The target is a B5 domain-containing protein.

Target sequence: MHKLPSITPQKVIRILERKGFVVDRAKGSHRIYYHSKGGRRVVIPYHRKDLPKGTLMEILKQASIDKEELVKLL

Starting antibody Fv, with heavy (HC) and light (LC) chains each numbered sequentially: VH: EVQLVQSGAEVKKPGSSVKVSCKASGGSFSDVEISWVRQAPGQGLEWMGGIDTPDGTANYAQKFQGRVTITADESTSTAYMELSSLRSEDTAVYYCARYKIYKNSPPIWGQGTLVTVSS VL: NFMLTQPHSVSESPGKTVTISCTRSSGDSYVRAVYWYQQRPGSAPTTVIYRNSNRASGVPDRFSGSIDSSSNSASLTISGLKTEDEADYYCQSLDASTKTWVFGGGTKLTVL

This is the structural model for those sequences.
């Protein structure tokens, strides 16, 4: 599938947690996640609305999760 | 190597205020959080609050809300913690700690500042 | 709005292994970064473990950190105990809902 789904930050956070990410800091309206081993970092907006597609793409890039993997983990 | 150097020990009377400084030596306050942590004699560590640089957003533990003010001056790489309406139970060692928000590195701690509140 | 509970004290013999727990008192679903600090008498704290399992510079590899999200707990494990490890140990984690940090009550480690 070449289209990204419409999903909330909370749903992406659950995926990040399954991938071994943990919340490290809250800064403004954002949460900063780090992978439990090493230093891979993901910055995610924390709100109830679906993420803009550009924002979701950046989050996935930071997490090293491609679109196909995202769909499987939903 | 970055070191956090705090101001010297203070003796204060009840009802007064104290302002403790924390200066980064050999580094900067770029994209950091400066936390203030106290430790009463024989007690554990207690987080008081922290400030993010450069935007100056501060967050406080509920216990200290209204009595503590945390500020930072990025141009001098110095953070400040001011605690007002001092009481005897505020006698403690006050520490600053620096956390890099966007780097995978350990927090570093200042040497501590003893504040004694006595009549 | 949570507390981090640590055993008040632990003791073990030189050469043995000790584990210090840090358990969150009530649950939300967040998996959080945990920090571990060592404090020797009369000294400032120093960082031992940051973000769950990363050792700070100069910390021996016999120190390790882990988390167990199913029990809302973190652990600091010290193998090959030495008398120099005798200190107070504190865990710390974020309360993301209040944007505040919480310390555990601390654990006094005695090496006998």
């Amino acid at each position: 599938m070449h289209k990204l789904p419409s999903i909330t930050p909370q749903k992406v956070i659950r995926i990040l947690e399954r991938k071994g990410f943990v919340v490290d800091r809250a800064k403004g309206s954002h949460r900063i996640y780090y992978h439990s081993k090493g230093g891979r970092r993901v910055v995610i907006p924390y709100h109830r609305k679906d993420l803009p597609k550009g924002t979701l793409m950046e989050i996935l890039k930071q997490a090293s999760i491609d679109k196909e993997e995202l769909v499987k983990l939903l | 190597e970055v070191q956090l150097v705090q101001s010297g020990a203070e003796v204060k009377k009840p009802g007064s205020s104290v302002k403790v400084s924390c200066k980064a030596s050999g580094g900067s306050f770029s994209d950091v959080e400066i936390s203030w942590v106290r430790q009463a004699p024989g007690q554990g560590l207690e987080w008081m609050g922290g400030i993010d640089t450069p935007d100056g957003t501060a967050n406080y533990a509920q216990k200290f809300q209204g009595r503590v003010t945390i500020t930072a001056d990025e141009s001098t790489s110095t953070a400040y913690m001011e605690l007002s309406s001092l009481r005897s139970e505020d006698t403690a060692v006050y520490y600053c700690a620096r956390y890099k928000i966007y780097k995978n590195s350990p927090p570093i701690w200042g040497q501590g500042t003893l504040v004694t509140v006595s009549s | 709005n949570f507390m981090l509970t640590q055993p008040h004290s632990v003791s073990e013999s030189p050469g043995k292994t000790v584990t210090i727990s840090c358990t969150r008192s009530s649950g939300d679903s967040y998996v959080r970064a945990v920090y571990w600090y060592q404090q020797r008498p009369g000294s400032a704290p120093t960082t031992v473990i940051y973000r769950n399992s990363n050792r700070a510079s100069g910390v021996p590899d016999r120190f390790s950190g882990s988390i167990d999200s199913s029990s809302n707990s973190a652990s600091l494990t010290i193998s090959g105990l030495k008398t120099e490890d005798e200190a107070d140990y504190y865990c710390q984690s974020l309360d993301a809902s209040t944007k505040t940090w919480v310390f555990g009550g601390g654990t006094k480690l005695t090496v006998l």

All structures and binding outcomes here were predicted computationally, not measured.

With HC D52W, the binder was predicted to rank below the starting design, which stayed the current lead. The CDR-H2 aspartate had formed a salt bridge with target K27, which tryptophan cannot do. The variant had no reliable pose, so the lost charge pair is only a likely cause.

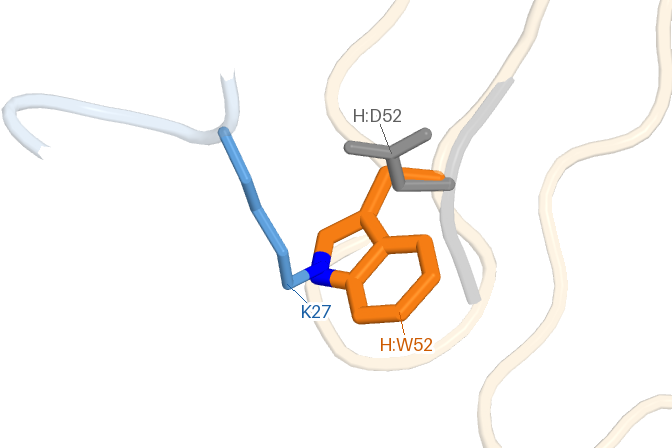
HC D52W overlaid on the earlier pose, with the old side chain gray, the new one orange and target K27 blue. The close-ups each come from a single predicted structure, whose polar contacts are dashed; the description keeps to bonds found in a majority of the models.

The LC V31I/A33S variant was expected to lose affinity. Both CDR-L1 residues had hydrogen-bonded backbone to backbone with target V23, while LC V31 rested against target E17 and V22, and LC A33 against target D24. Added bulk or polarity may have disturbed this strand pairing, but the new contacts were uncertain.

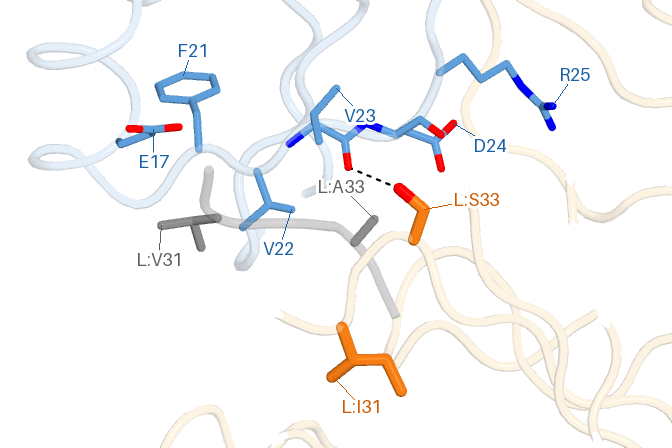
LC V31I/A33S with target E17, V22, V23 and D24.

Introduced into CDR-L2, LC R51L impaired predicted binding. The arginine had lain against target D24 and Y34 and formed a salt bridge with D24. Leucine could not be placed reliably, but losing that bridge presumably outweighed any relief from the like charge of nearby target R25.

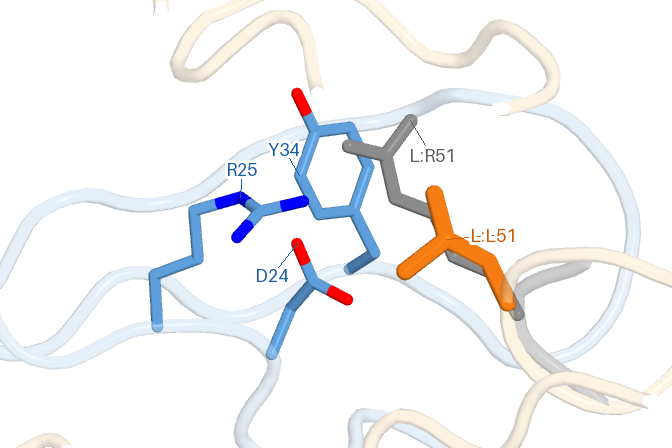
LC R51L on the earlier pose, beside target D24, R25 and Y34.

Versus the current lead, LC Y35A/S53I was modelled as the weaker binder. LC Y35 in CDR-L1 had hydrogen-bonded to target D24, and LC S53 in CDR-L2 to the backbone of target S36. Each replacement removed a hydroxyl, and either loss could have mattered; no dependable structure emerged.

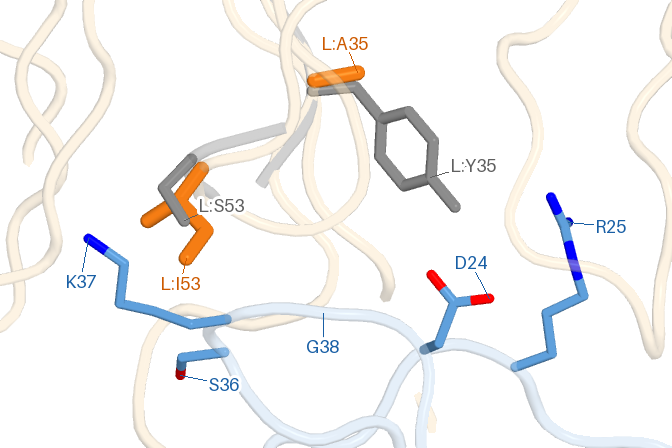
LC Y35A/S53I on the earlier pose, near target D24 and S36.

With HC D52L/Y99P, the binder fell below the current lead in the predictions and had no clear pose. Leucine could not keep the salt bridge to target K27. Proline removed a ring that had leaned on target R25, and it may also have distorted CDR-H3.

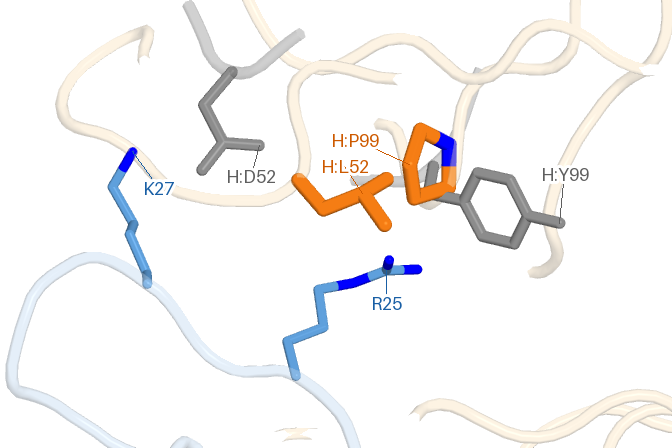
HC D52L/Y99P on the earlier pose, with target R25 and K27.

The HC D52W/LC L94Y variant was computed to lose affinity. LC L94 in CDR-L3 had contacted target R25, but where the tyrosine sat was unclear. Because HC D52W had already ranked worse alone, this said little about the LC replacement.

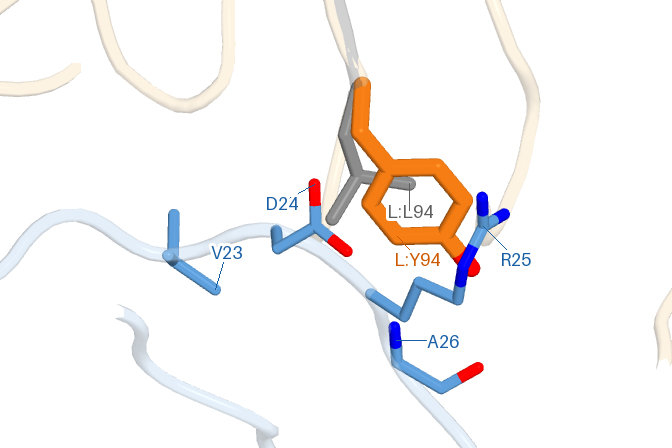
LC L94Y on the earlier pose, alongside target V23 through A26.

On its own, HC D55W weakened modelled binding. This was the other CDR-H2 aspartate paired with target K27. No trustworthy pose resulted, but the outcome suggested that the lysine was better served by two carboxylates than by one and a bulky ring.

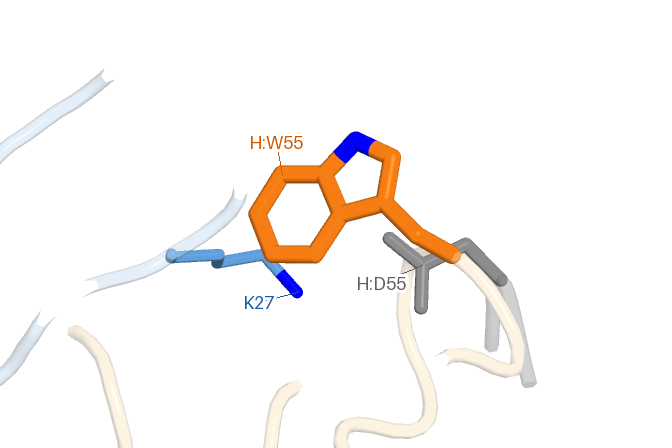
HC D55W on the earlier pose, next to target K27.

Compared with the current lead, LC S29E/R51L was the weaker predicted binder. LC S29 in CDR-L1 had only grazed target E17, which a glutamate might repel. The new geometry was unresolved, and LC R51L, which removed the bridge to target D24, could have explained the decline by itself.

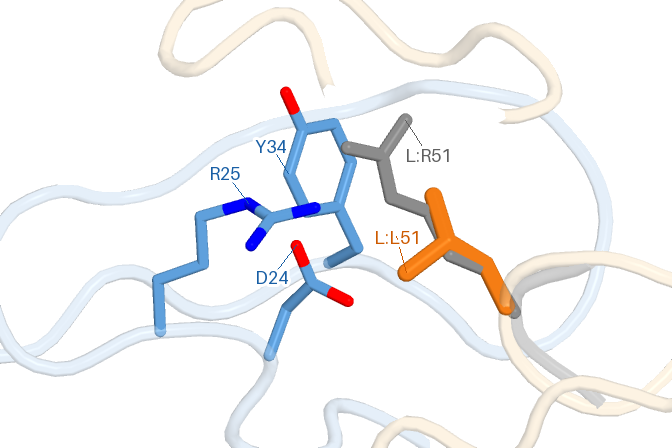
LC R51L overlaid on the earlier pose, with target D24, R25 and Y34.

With HC E33G/LC V31K, predicted binding dropped below that of the current lead, still the starting design. Glycine removed the CDR-H1 salt bridge to target R25, while lysine replaced a compact valine against target E17 and V22. Any attraction to E17 apparently did not compensate, though there was no firm pose to check.

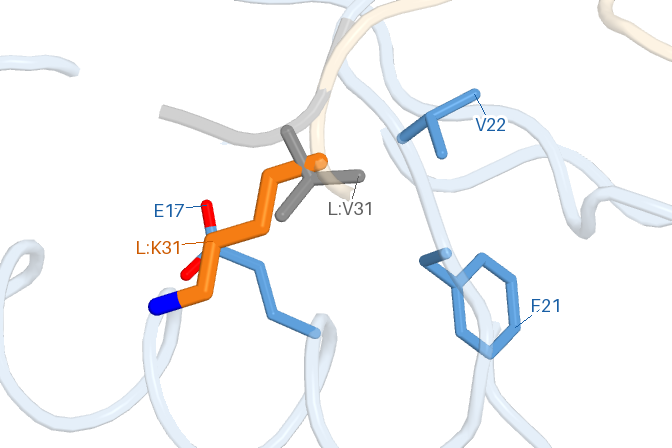
LC V31K on the earlier pose, near target E17, F21 and V22.

The LC A96L variant was predicted to gain a great deal of affinity and became the current lead. In CDR-L3, alanine had offered only a backbone hydrogen bond to target R31. Leucine instead packed against target V23 and R31, and HC Y102 picked up contact with target V43. The longer side chain probably covered nonpolar surface on the valine and the arginine's stem that alanine could not reach.

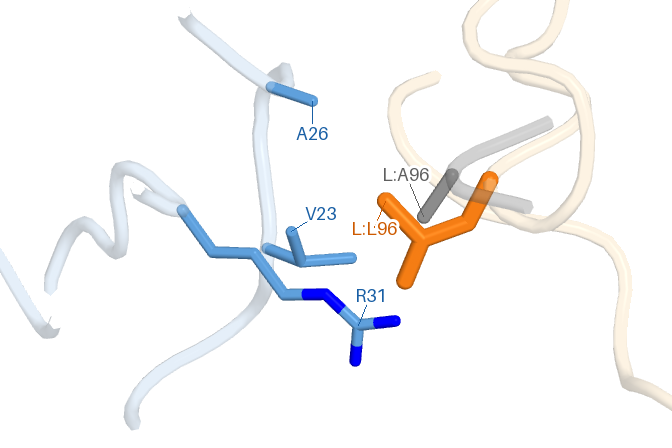
LC A96L with target V23, A26 and R31.

Added to this new lead, HC Y99S impaired computed binding. The CDR-H3 tyrosine had hydrogen-bonded to target D24 and rested on R25, whereas serine hardly reached R25. LC W101 also lost its contact with that arginine, although HC N104 gained one with target Y34. Serine seemed too short for the site.

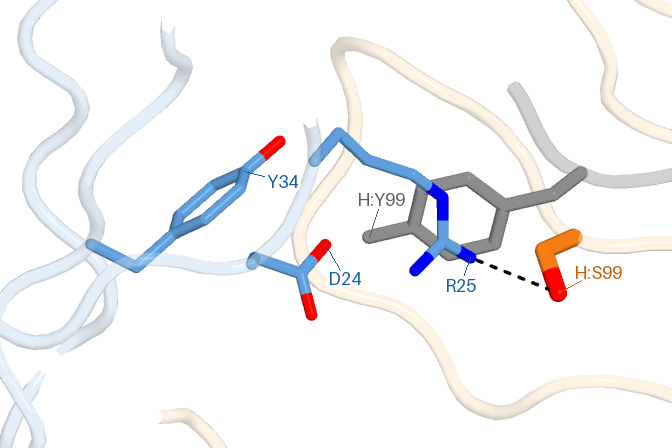
HC Y99S with target D24, R25 and Y34.

Against the current lead, HC P54Y/N104T was expected to be a far weaker binder. HC P54 had merely brushed target K27, and HC N104 target G38 and G39. Such light contacts did not explain the large drop, and the variant could not be positioned reliably. Altered CDR-H2 or CDR-H3 shape was one possibility.

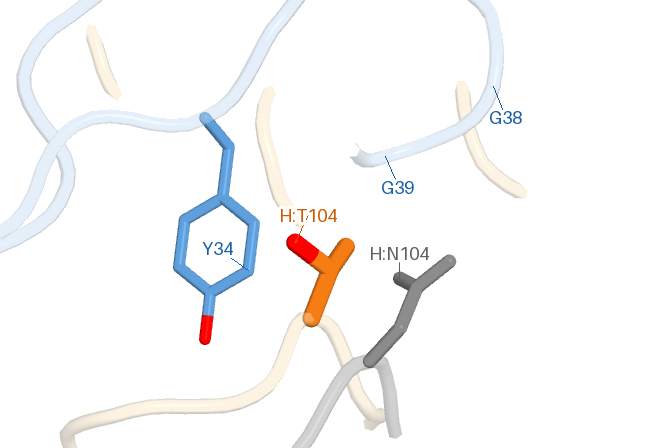
HC N104T on the earlier pose, beside target Y34, G38 and G39.

With HC K100Y/LC R32K, the binder ranked above the current lead in predicted binding, and both replacements were carried forward. HC K100 in CDR-H3 had made no consistent target contact, and the tyrosine only skimmed target R25. LC K32 contacted target V23 as the arginine had, while HC Y99 lost its packing against target R25. The contacts offered no clear explanation, though removing a positive charge near a basic target patch may have helped.

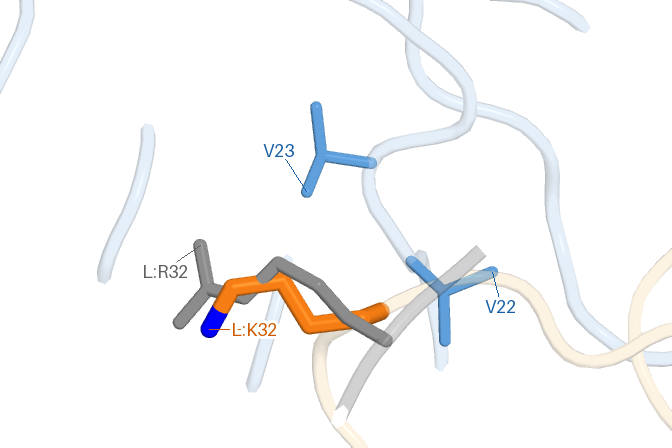
LC R32K with target V22 and V23.

The HC N104Y/LC L96W variant was modelled to lose affinity sharply. HC N104 had sat against target G39, and LC L96 against target V23 and R31. Either aromatic replacement might have been too large for its site, but neither was tested alone and no credible pose emerged.

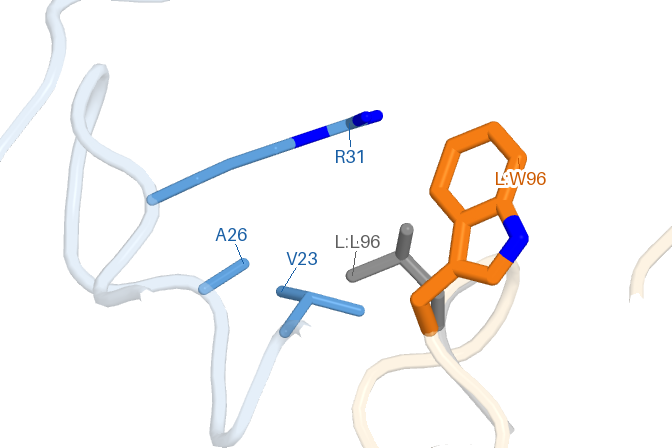
LC L96W on the earlier pose, near target V23, A26 and R31.

Introduced together, HC D52Y/LC S53E severely impaired predicted binding. The tyrosine touched target K27 without the former salt bridge, and the glutamate touched target S36 without serine's hydrogen bond to its backbone. HC I101 and Y102 also lost contact with target K27, and the backbone hydrogen bond between HC Y102 and target R41 disappeared. Simple packing seemed a poor substitute for matched polar interactions.

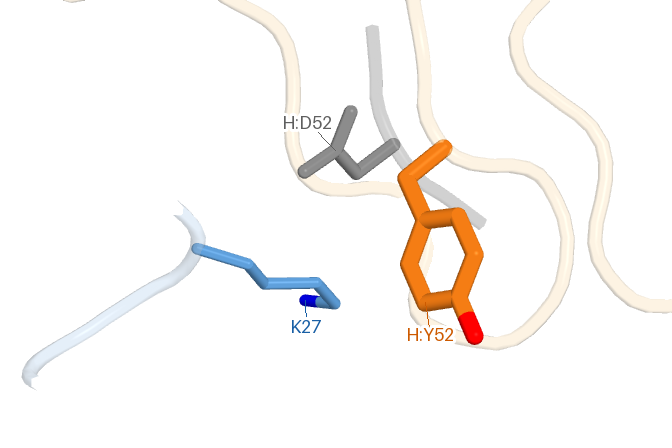
HC D52Y with target K27.

Versus the current lead, LC K32R/L94Y was the stronger predicted binder and took its place. The restored arginine kept the contact with target V23. LC L94 had by then been lying against V23 too, whereas the tyrosine lay against target R25 and A26. HC N104 gained contact with target Y34, while HC I101 and Y102 lost target K27 and LC W101 lost target D24. An aromatic ring suits an arginine neighbor, which may explain the gain, but neither replacement was isolated.

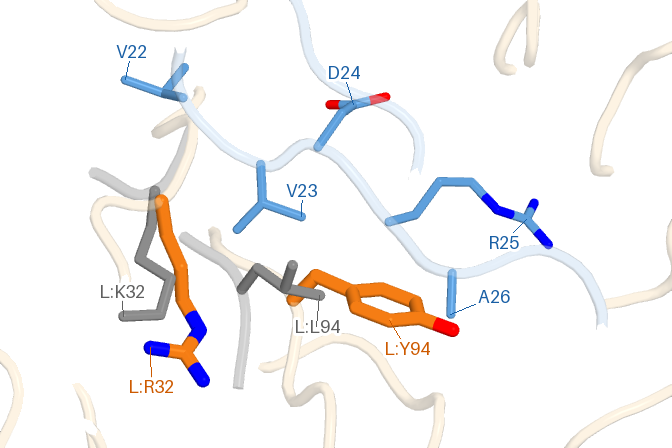
LC K32R/L94Y alongside target V22 through A26.

With LC V31Y, the binder was predicted to rank alongside the current lead, so valine was retained. Tyrosine kept both the packing against target E17 and the backbone pairing with target V23. That pairing needs no particular side chain, and the ring apparently found room without adding anything useful.

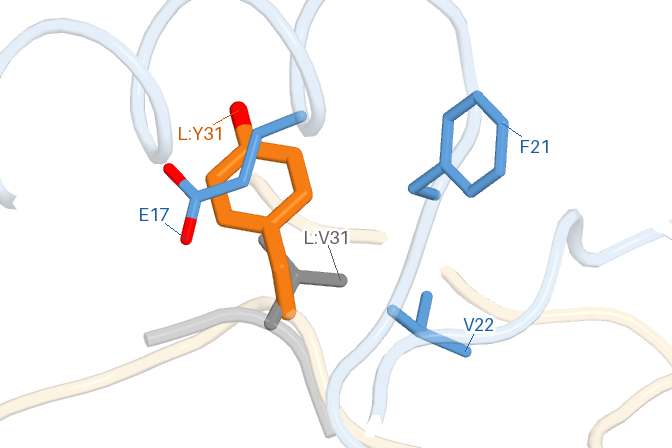
LC V31Y with target E17, F21 and V22.

The HC D52W/D55Y variant was computed to lose substantial affinity. HC D52 had been bridging target R25 and K27, with HC D55 also bridging K27. Tryptophan spread over target R25, A26 and K27, but tyrosine made no lasting contact. Packing by HC I101, HC N104 and LC K99 was reduced, and LC R51 came near the like charge of target R25. A new hydrogen bond from LC Y94 to the target A26 backbone evidently could not offset these changes.

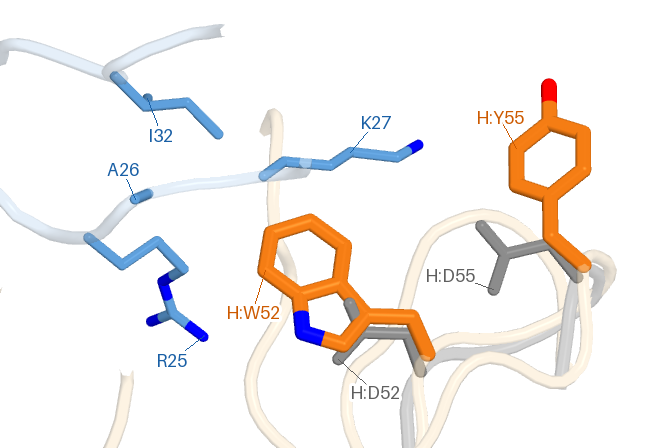
HC D52W/D55Y with target R25, A26, K27 and I32.

The best design overall carried HC K100Y and LC L94Y/A96L, with LC R32 as in the start. It had a confidently modelled interface and far better predicted binding than the starting design.

Its sequence: VH: EVQLVQSGAEVKKPGSSVKVSCKASGGSFSDVEISWVRQAPGQGLEWMGGIDTPDGTANYAQKFQGRVTITADESTSTAYMELSSLRSEDTAVYYCARYYIYKNSPPIWGQGTLVTVSS VL: NFMLTQPHSVSESPGKTVTISCTRSSGDSYVRAVYWYQQRPGSAPTTVIYRNSNRASGVPDRFSGSIDSSSNSASLTISGLKTEDEADYYCQSYDLSTKTWVFGGGTKLTVL

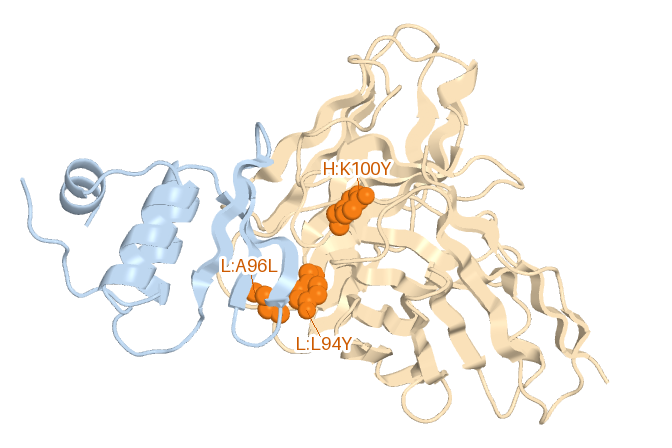
The final complex, with the target pale blue, the binder pale orange and side chains that differ from the start as orange spheres.

For this target, the predictions favored matching the charges along its D24 to K27 strand. That meant acids at HC 33, 52 and 55 facing target R25 and K27, with LC R51 and the hydroxyl of LC Y35 facing target D24. Backbone hydrogen bonds supported the arrangement, from LC V31 and A33 to target V23 and from HC 101 to 103 to target Y34 and R41. LC S53 added a small polar partner for target S36.

Around that core, the predictions favored well-sized packing groups. The clearest was leucine at LC 96 against target V23 and R31. Tyrosine was preferred to serine at HC 99, while tyrosines at LC 94 and HC 100 had support only from paired replacements. LC 31 accepted valine or tyrosine.

The main thing to avoid was trading a salt bridge for hydrophobic bulk at HC 52, HC 55 or LC 51. Tryptophan at LC 96 and the replacements tried at HC 33, 54 and 104 and LC 33, 35 and 53 also deserve caution, although their predicted losses were seen only in combinations.